Reading a nanobody interface through its substitutions

The target is the C2 domain of rat inactive phospholipase C-like protein 1: RDEVSYFSANTKGIVPGVSPLLLHIKIISGQNFPKPKGACAKGDVIDPYVCVEIHGIPADCSEQRTKTVQQNSDNPIFDETFEFQVNLPELTMVRFVILDDDYIGDEFIGQYTIPFECLQPGYRHVPLRS

The starting binder is a nanobody (VHH): EVQLVESGGGLVQAGGSLGLSCSASGLTISDYLMGWYRQAPGKQREFVARIWLFGGTDYADTVKGRFTISRDNAKNTVYLQMNSLKPEDTAVYYCSSLDYDFEKYWGQGTLVTVSS

This is the structural model for those sequences.
């Protein structure tokens, strides 16, 4: 099963009603990432990385990426933490995108999108959708 | 039909600067992961720079600090500003796009020659 493990936590802003929420996400690891469409099966192991996208009002839109883990589709370890500013949580979607970092161009592996308000604190596993 | 058209290539002296443009039609660049790649004669195509949907950027180590990717969403154009050029930067530069619906597009390339 294609999965990304992450840890998330939310904190309120410093000044109530004026400050945005801060979302802390740690991208821990992947499991059994599929090969990109059209990839040669024999000897063609992906170099995955995870991009976390925040979609919402223009002020909240942003993305950050993990480093690329070379030659590992089975259980790549990313172990990277990101902070995101979320001014309007009720309009915010969080998207995890997994890409293959290829010399000739990035290849899409999978994604998962969840409303910010549905994002639960703590250790989570998310299935990838294509 | 999606088209990516690179322009701005040419001959430049080492230490000089050159700006490349990639004009897109048939797609909206802010919906795509856009990038620049290059291929020197007899070598494998290599990553240069990329810009994500919301303006995040990433660079190859060999160009970091010298090259800047940017875009103008109103003109639907991606740019690569190349400063402090070296002879090893000589290559055909390609613009690319990646749609999260799995479609990937390439331009035809623009030649950059850096003379010593």
């Amino acid at each position: 099963r294609d999965e990304v493990s992450y840890f998330s936590a939310n904190t309120k802003g410093i000044v109530p009603g004026v400050s945005p929420l801060l979302l802390h996400i740690k991208i821990i690891s992947g499991q059994n990432f599929p090969k990109p469409k059209g990839a040669c099966a024999k000897g063609d192991v992906i170099d995955p990385y995870v991009c976390v996208e925040i979609h919402g009002i223009p002020a909240d839109c942003s993305e950050q990426r993990t480093k690329t883990v070379q030659q590992n589709s089975d259980n790549p370890i990313f172990d990277e933490t990101f902070e995101f500013q979320v001014n309007l949580p009720e309009l915010t979607m969080v998207r995890f995108v997994i890409l293959d970092d290829d010399y000739i161009g990035d290849e899409f592996i999978g994604q998962y999108t969840i409303p910010f308000e549905c994002l639960q604190p703590g250790y989570r596993h998310v299935p990838l959708r294509s | 039909e999606v088209q990516l058209v690179e322009s701005g290539g040419g001959l430049v002296q080492a230490g000089g600067s050159l700006g490349l443009s990639c004009s897109a039609s048939g797609l909206t660049i802010s919906d795509y992961l856009m990038g620049w790649y290059r291929q020197a004669p007899g070598k494998q195509r290599e990553f240069v720079a990329r810009i994500w949907l919301f303006g995040g950027t990433d660079y190859a180590d060999t160009v970091k600090g010298r090259f800047t990717i940017s875009r103008d969403n109103a003109k639907n154009t991606v740019y690569l500003q190349m400063n402090s050029l070296k002879p090893e930067d000589t290559a055909v530069y390609y613009c690319s796009s990646l749609d999260y619906d799995f479609e990937k597009y390439w331009g035809q390339g623009t030649l950059v020659t850096v003379s010593s």

Residues are numbered sequentially along each chain, not by an antibody scheme. Every structure and binding outcome here comes from prediction, and none has been measured.

The site lies mostly on the target's strands, which present Tyr49, Cys51, His55, Glu63, Arg65, Val97, Asp106 and Phe108, with a loop running from Asp101 to Gly105. The binder's CDR2 lies against the stretch around Glu63, while CDR3 reaches toward Phe108. Each trial modifies the best design so far, called the baseline.

In trial 1, the Gly56→Val variant is predicted to keep about the same affinity. The binder's CDR2 glycine hydrogen-bonds through its backbone to target Glu63. Valine retains that bond and adds packing against the glutamate, while binder Arg50 trades its hydrogen bond to target Tyr49 for packing. There is no net advantage, so glycine stays.

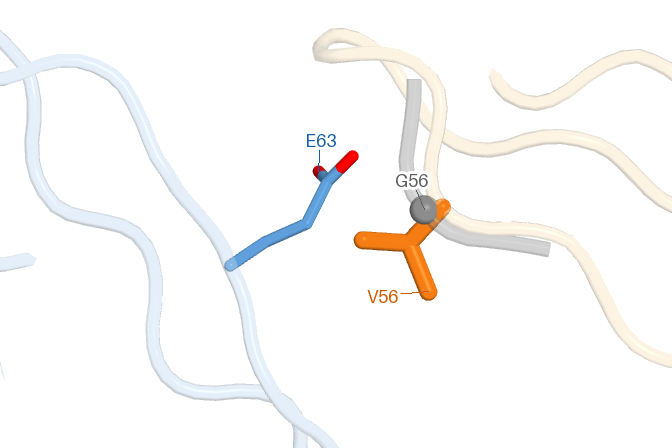
Gly56→Val beside target Glu63, with the old side chain gray, the new one orange and target residues blue, as in all close-ups. Here and below, any dashes link polar atoms that lie close in one sampled model; a bond that most other predictions lack is treated as absent in the text.

In trial 2, the Asp101→Gly change helps predicted binding. This CDR3 aspartate has no steady partner, and glycine only grazes target Phe108. Binder Tyr100 gains packing on target Leu99, and binder Arg50 on target Asp106. Removing the side chain may let the loop settle better. This becomes the baseline.

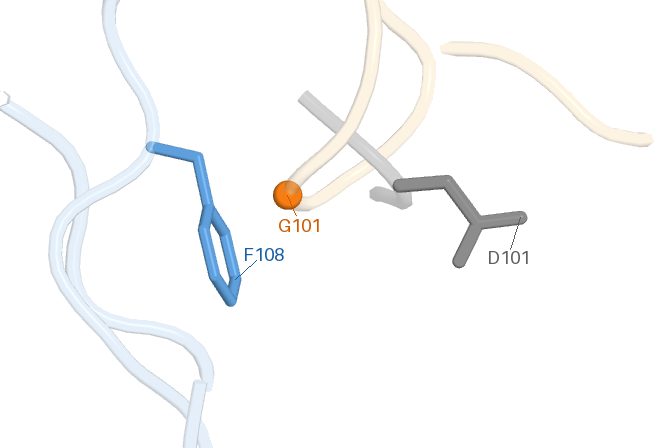
Asp101→Gly with target Phe108.

In trial 3, with Trp52→Ile, the modelled interaction is greatly weakened. The CDR2 tryptophan covers target Tyr49, Cys51, Glu63 and Arg65, whereas the isoleucine variant cannot be placed reliably. A branched aliphatic group probably cannot replace a flat ring on this surface. Tryptophan is retained.

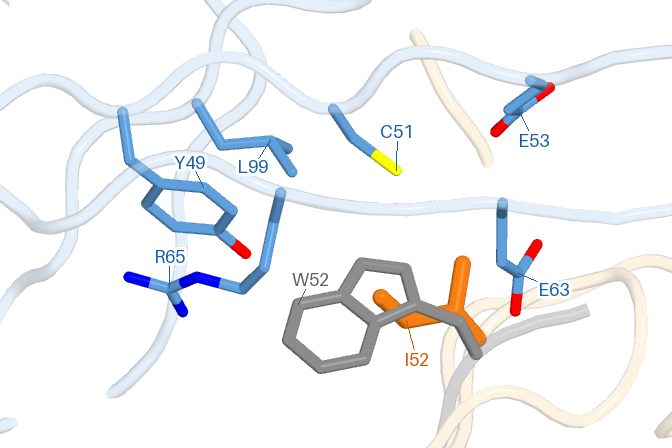
Trp52→Ile with target Tyr49, Cys51, Glu53, Glu63, Arg65 and Leu99.

Trial 4 sets Phe54→Gln + Leu98→Pro against the baseline, and predicted binding is far inferior. In the baseline, CDR2's Phe54 rests on target His55, Cys61, Ser62 and Glu63, and CDR3's Leu98 on target Asp106. The variant yields no trustworthy complex and is dropped. Losing the ring or constraining the backbone with proline could each be responsible.

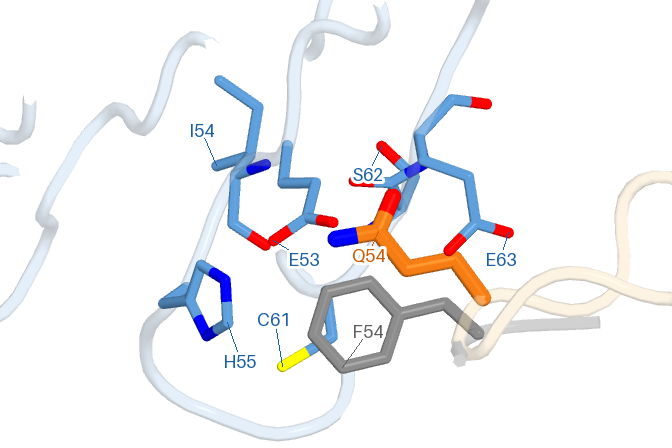
Phe54→Gln, overlaid on the earlier design's pose, with target Glu53, Ile54, His55, Cys61, Ser62 and Glu63.

In trial 5, the Gly56→Thr variant gains a great deal of predicted affinity. Threonine keeps the backbone bond to target Glu63, packs on it, and adds hydrogen bonds to both its side chain and its backbone. Valine has a similar shape and brought no gain, so the hydroxyl is the likely cause. Thr56 joins the baseline.

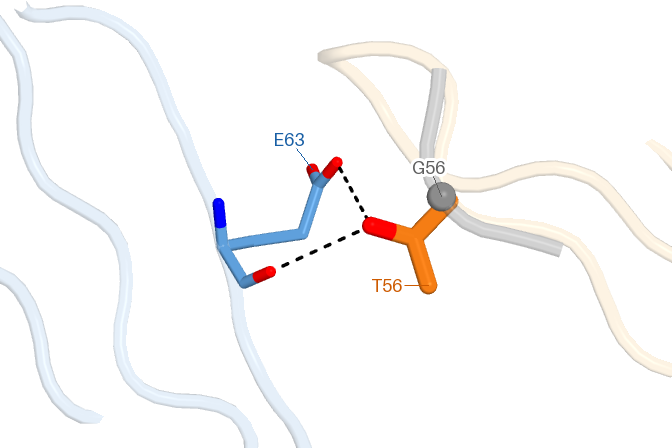
Gly56→Thr with target Glu63.

In trial 6, the Ser30→Thr + Trp52→Phe change helps computed binding. Position 30, in CDR1, has no lasting target contact either way. Phenylalanine keeps tryptophan's packing on target Tyr49, Glu63 and Arg65 and restores contact with Cys51, which had lapsed. The smaller ring may fit more snugly, but neither substitution is tested alone. Both are carried forward.

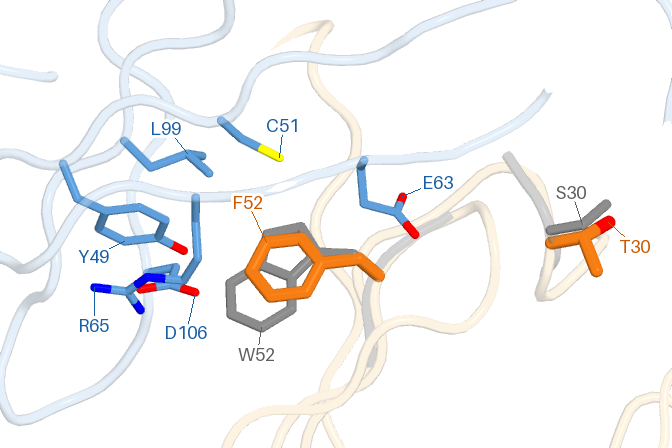
Trp52→Phe and Ser30→Thr with target Tyr49, Cys51, Glu63, Arg65, Leu99 and Asp106.

In trial 7, with Arg50→Tyr + Thr56→His, the predicted interaction is severely weakened. The binder's CDR2 arginine forms salt bridges with target Asp101 and Asp106, and its threonine bonds to target Glu63. Both side chains go at once and no dependable pose emerges, so the loss cannot be apportioned. The baseline stands.

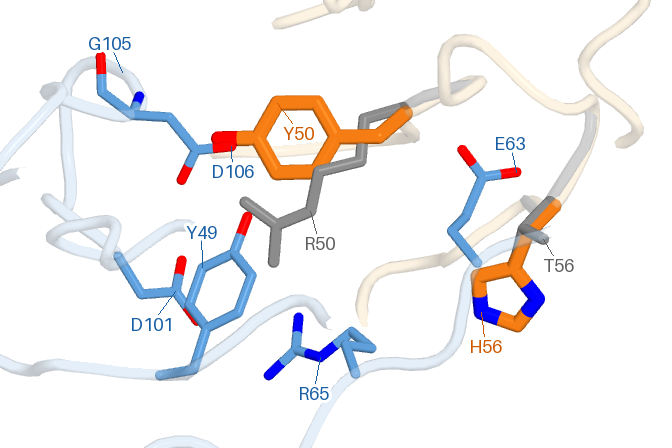
Arg50→Tyr and Thr56→His, overlaid on the earlier design's pose, with target Tyr49, Glu63, Arg65, Asp101, Gly105 and Asp106.

Trial 8 compares Arg50→Phe with the baseline and finds its modelled binding far poorer, with no convincing placement. A phenyl ring might mimic arginine's packing on target Tyr49, but it cannot pair with the two aspartates. The positive charge seems valuable despite lying near target Arg65, and arginine stays.

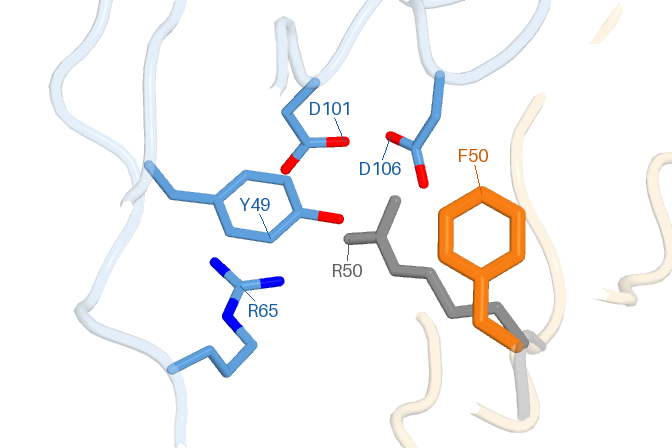
Arg50→Phe, overlaid on the earlier design's pose, with target Tyr49, Arg65, Asp101 and Asp106.

In trial 9, the Asp99→Leu variant gains predicted affinity. Neither side chain at this CDR3 position touches the target steadily. Binder framework residue Tyr37 picks up target Tyr103, while binder Tyr100 loses target Arg95. These shifts do not clearly explain the gain, though shedding negative charge may suit an acidic site. The baseline now carries leucine.

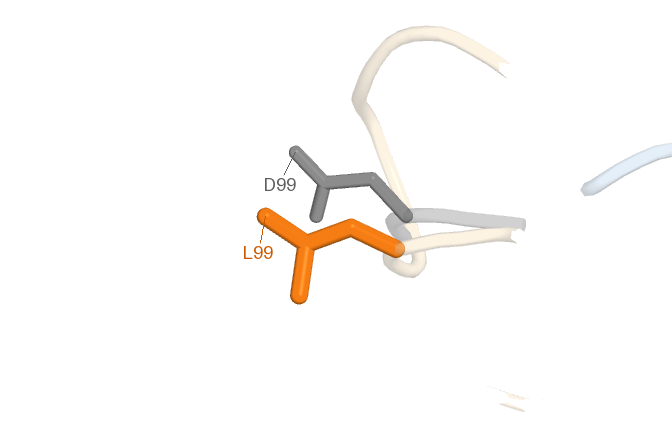
Asp99→Leu, with no target residue near enough to draw.

In trial 10, the Leu33→Ser change hurts predicted binding. The CDR1 leucine packs on target Asp106, and the short, polar serine loses that contact. Packing of binder Tyr37 on target Tyr103 and of binder Arg50 on target Tyr49 also disappears, suggesting that leucine supports its neighbours. It is kept.

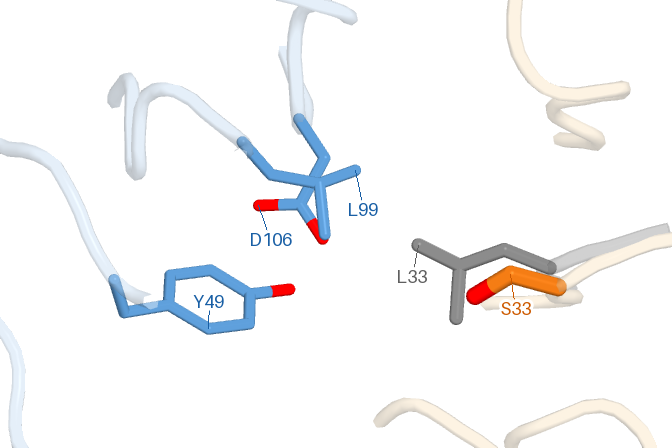
Leu33→Ser with target Tyr49, Leu99 and Asp106.

In trial 11, with Leu53→Thr + Phe54→Gln, the computed interaction is much weakened. Position 53 loses its backbone bond to target Glu63 and merely brushes the surface. Glutamine adds hydrogen bonds to the backbone of target Ile54 and Ser62 but gives up the ring's packing on His55. The new bonds apparently fail to repay the combined losses, and the pair is discarded.

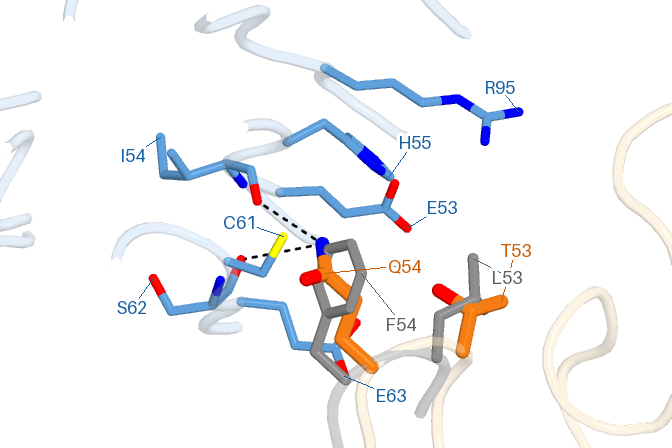
Phe54→Gln and Leu53→Thr with target Glu53, Ile54, His55, Cys61, Ser62, Glu63 and Arg95.

Trial 12 sets Gly101→Asn against the baseline, and its predicted binding is inferior. Where glycine scarcely meets the target, asparagine packs on Phe108 and Ser130 and bonds to the latter's backbone. Binder Tyr100 also regains target Glu53 and Arg95. The added contacts do not explain the decline; perhaps the loop needs glycine's conformational freedom. Glycine remains.

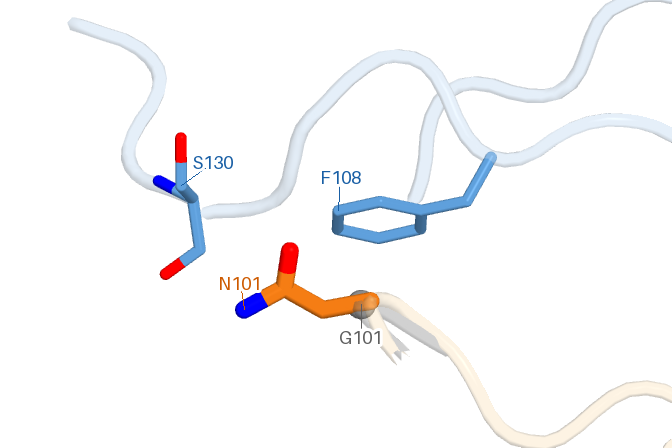
Gly101→Asn with target Phe108 and Ser130.

In trial 13, the Thr56→Gly + Gly101→Asp variant loses predicted affinity. Position 56 is left with only its backbone bond to target Glu63, while the restored aspartate packs on target Phe108. The result agrees with trials 2 and 5, which tested the opposite substitutions separately. The baseline is unchanged.

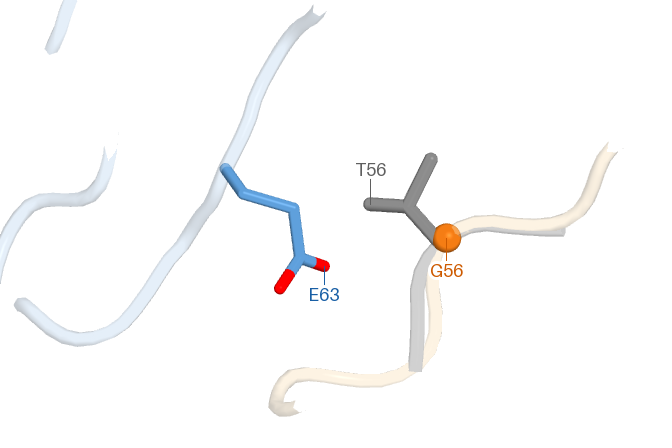
Thr56→Gly with target Glu63.

In trial 14, the Phe54→Asn change badly hurts modelled binding. The ring that lay across target His55 and residues 61 to 63 becomes a small amide, and no reliable complex results. This single substitution implicates position 54 directly, suggesting that the patch needs a broad nonpolar face. Phenylalanine stays.

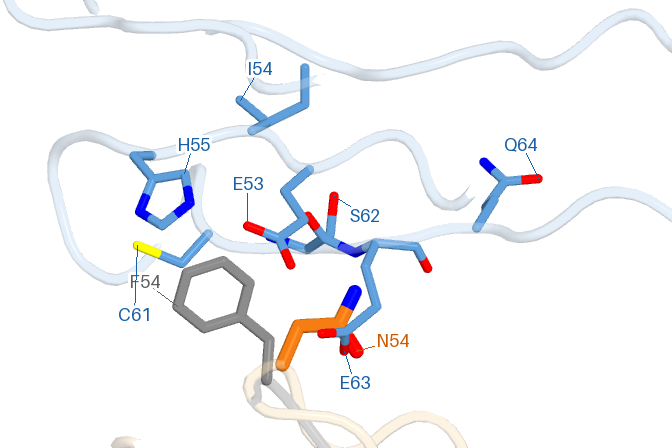
Phe54→Asn, overlaid on the earlier design's pose, with target Glu53, Ile54, His55, Cys61, Ser62, Glu63 and Gln64.

In trial 15, with Arg50→Trp, the predicted interaction is greatly weakened, and the binder's position becomes uncertain. Tryptophan offers bulk and a hydrogen-bond donor but no charge for target Asp101 and Asp106. Lost salt bridges would fit all three aromatic replacements, although crowding could too. Arginine is retained.

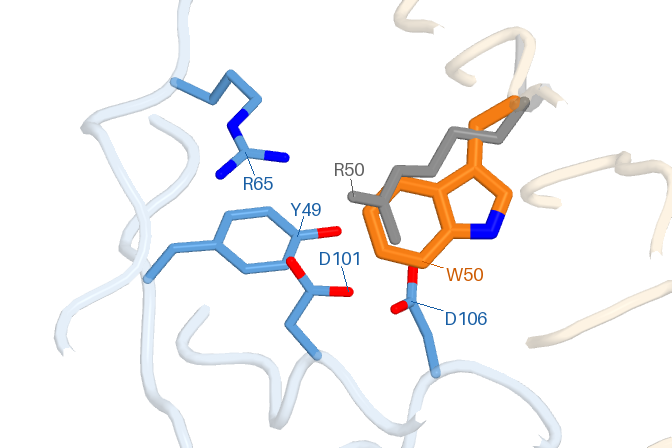
Arg50→Trp, overlaid on the earlier design's pose, with target Tyr49, Arg65, Asp101 and Asp106.

Trial 16 compares Leu98→Met + Gly101→Asp with the baseline and finds its computed binding poorer. Methionine extends leucine's contact with target Asp106 to Glu107 and Phe108, and the aspartate packs on Phe108 and forms a salt bridge with target Lys37. The contacts alone would suggest a gain. Losing glycine may again be costly, but methionine's effect is not isolated. Neither is adopted.

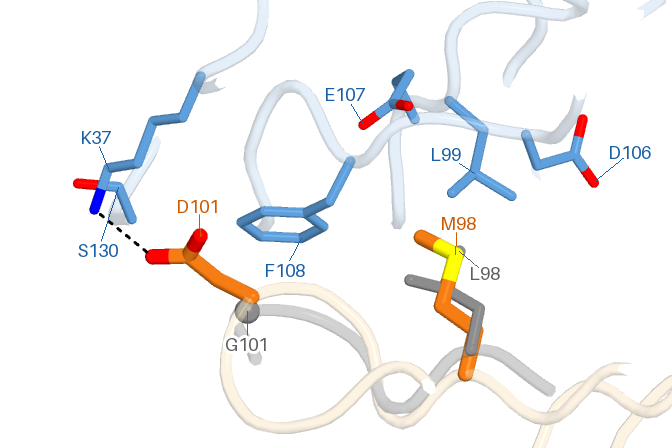
Leu98→Met and Gly101→Asp with target Lys37, Leu99, Asp106, Glu107, Phe108 and Ser130.

In trial 17, the Asp58→Trp variant loses much of its predicted affinity. The CDR2 aspartate's salt bridge with target Arg65 gives way to simple packing. Binder Arg50 also loses target Tyr49 and its bridge to target Asp101, and binder Leu33 loses target Asp106. Asp58 probably steadies a wider network of charges, and it stays.

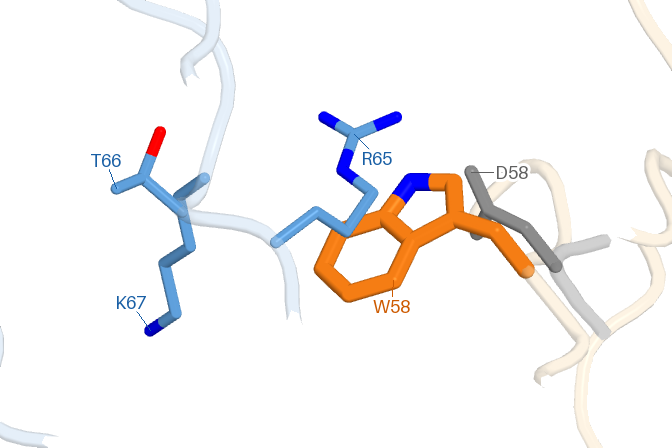
Asp58→Trp with target Arg65, Thr66 and Lys67.

The best design overall is the baseline from trial 9, carrying Ser30→Thr + Trp52→Phe + Gly56→Thr + Asp99→Leu + Asp101→Gly. Its interface is modelled confidently, and it is predicted to bind far better than the starting nanobody.

Its sequence is: EVQLVESGGGLVQAGGSLGLSCSASGLTITDYLMGWYRQAPGKQREFVARIFLFGTTDYADTVKGRFTISRDNAKNTVYLQMNSLKPEDTAVYYCSSLLYGFEKYWGQGTLVTVSS

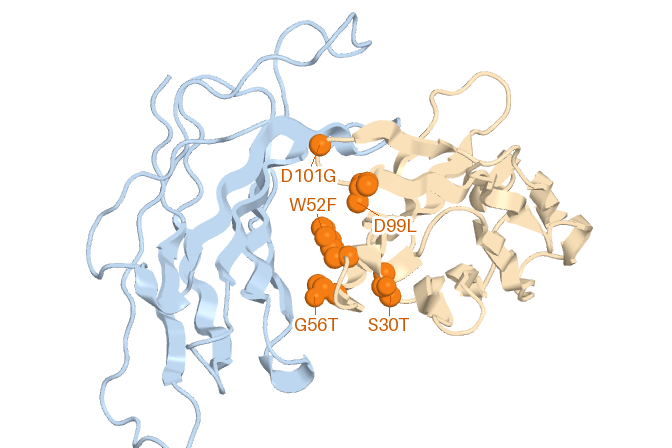
The whole final complex, with the target pale blue, the binder pale orange and side chains that differ from the start as orange spheres.

For this target, the predictions favor an interface carried by the binder's CDR2. Arginine at 50 meets target Asp101 and Asp106, and aspartate at 58 meets target Arg65. An aromatic ring at 52 covers target Tyr49 and Cys51, and phenylalanine at 54 rests by target His55. The backbone of binder residues 53 to 56 holds target Glu63, reinforced by a threonine hydroxyl at 56.

Around this core, the predictions favor leucine at binder positions 33 and 99 and glycine at 101. Binder Tyr100 on target Val97, Leu99 and Phe108, and binder Lys104 paired with target Glu107, also belong to the final interface but were never varied. The models argue against aromatics in place of the charges at 50 and 58, against giving up the rings at 52 and 54, and against aspartate or asparagine at 101, even where these add contacts.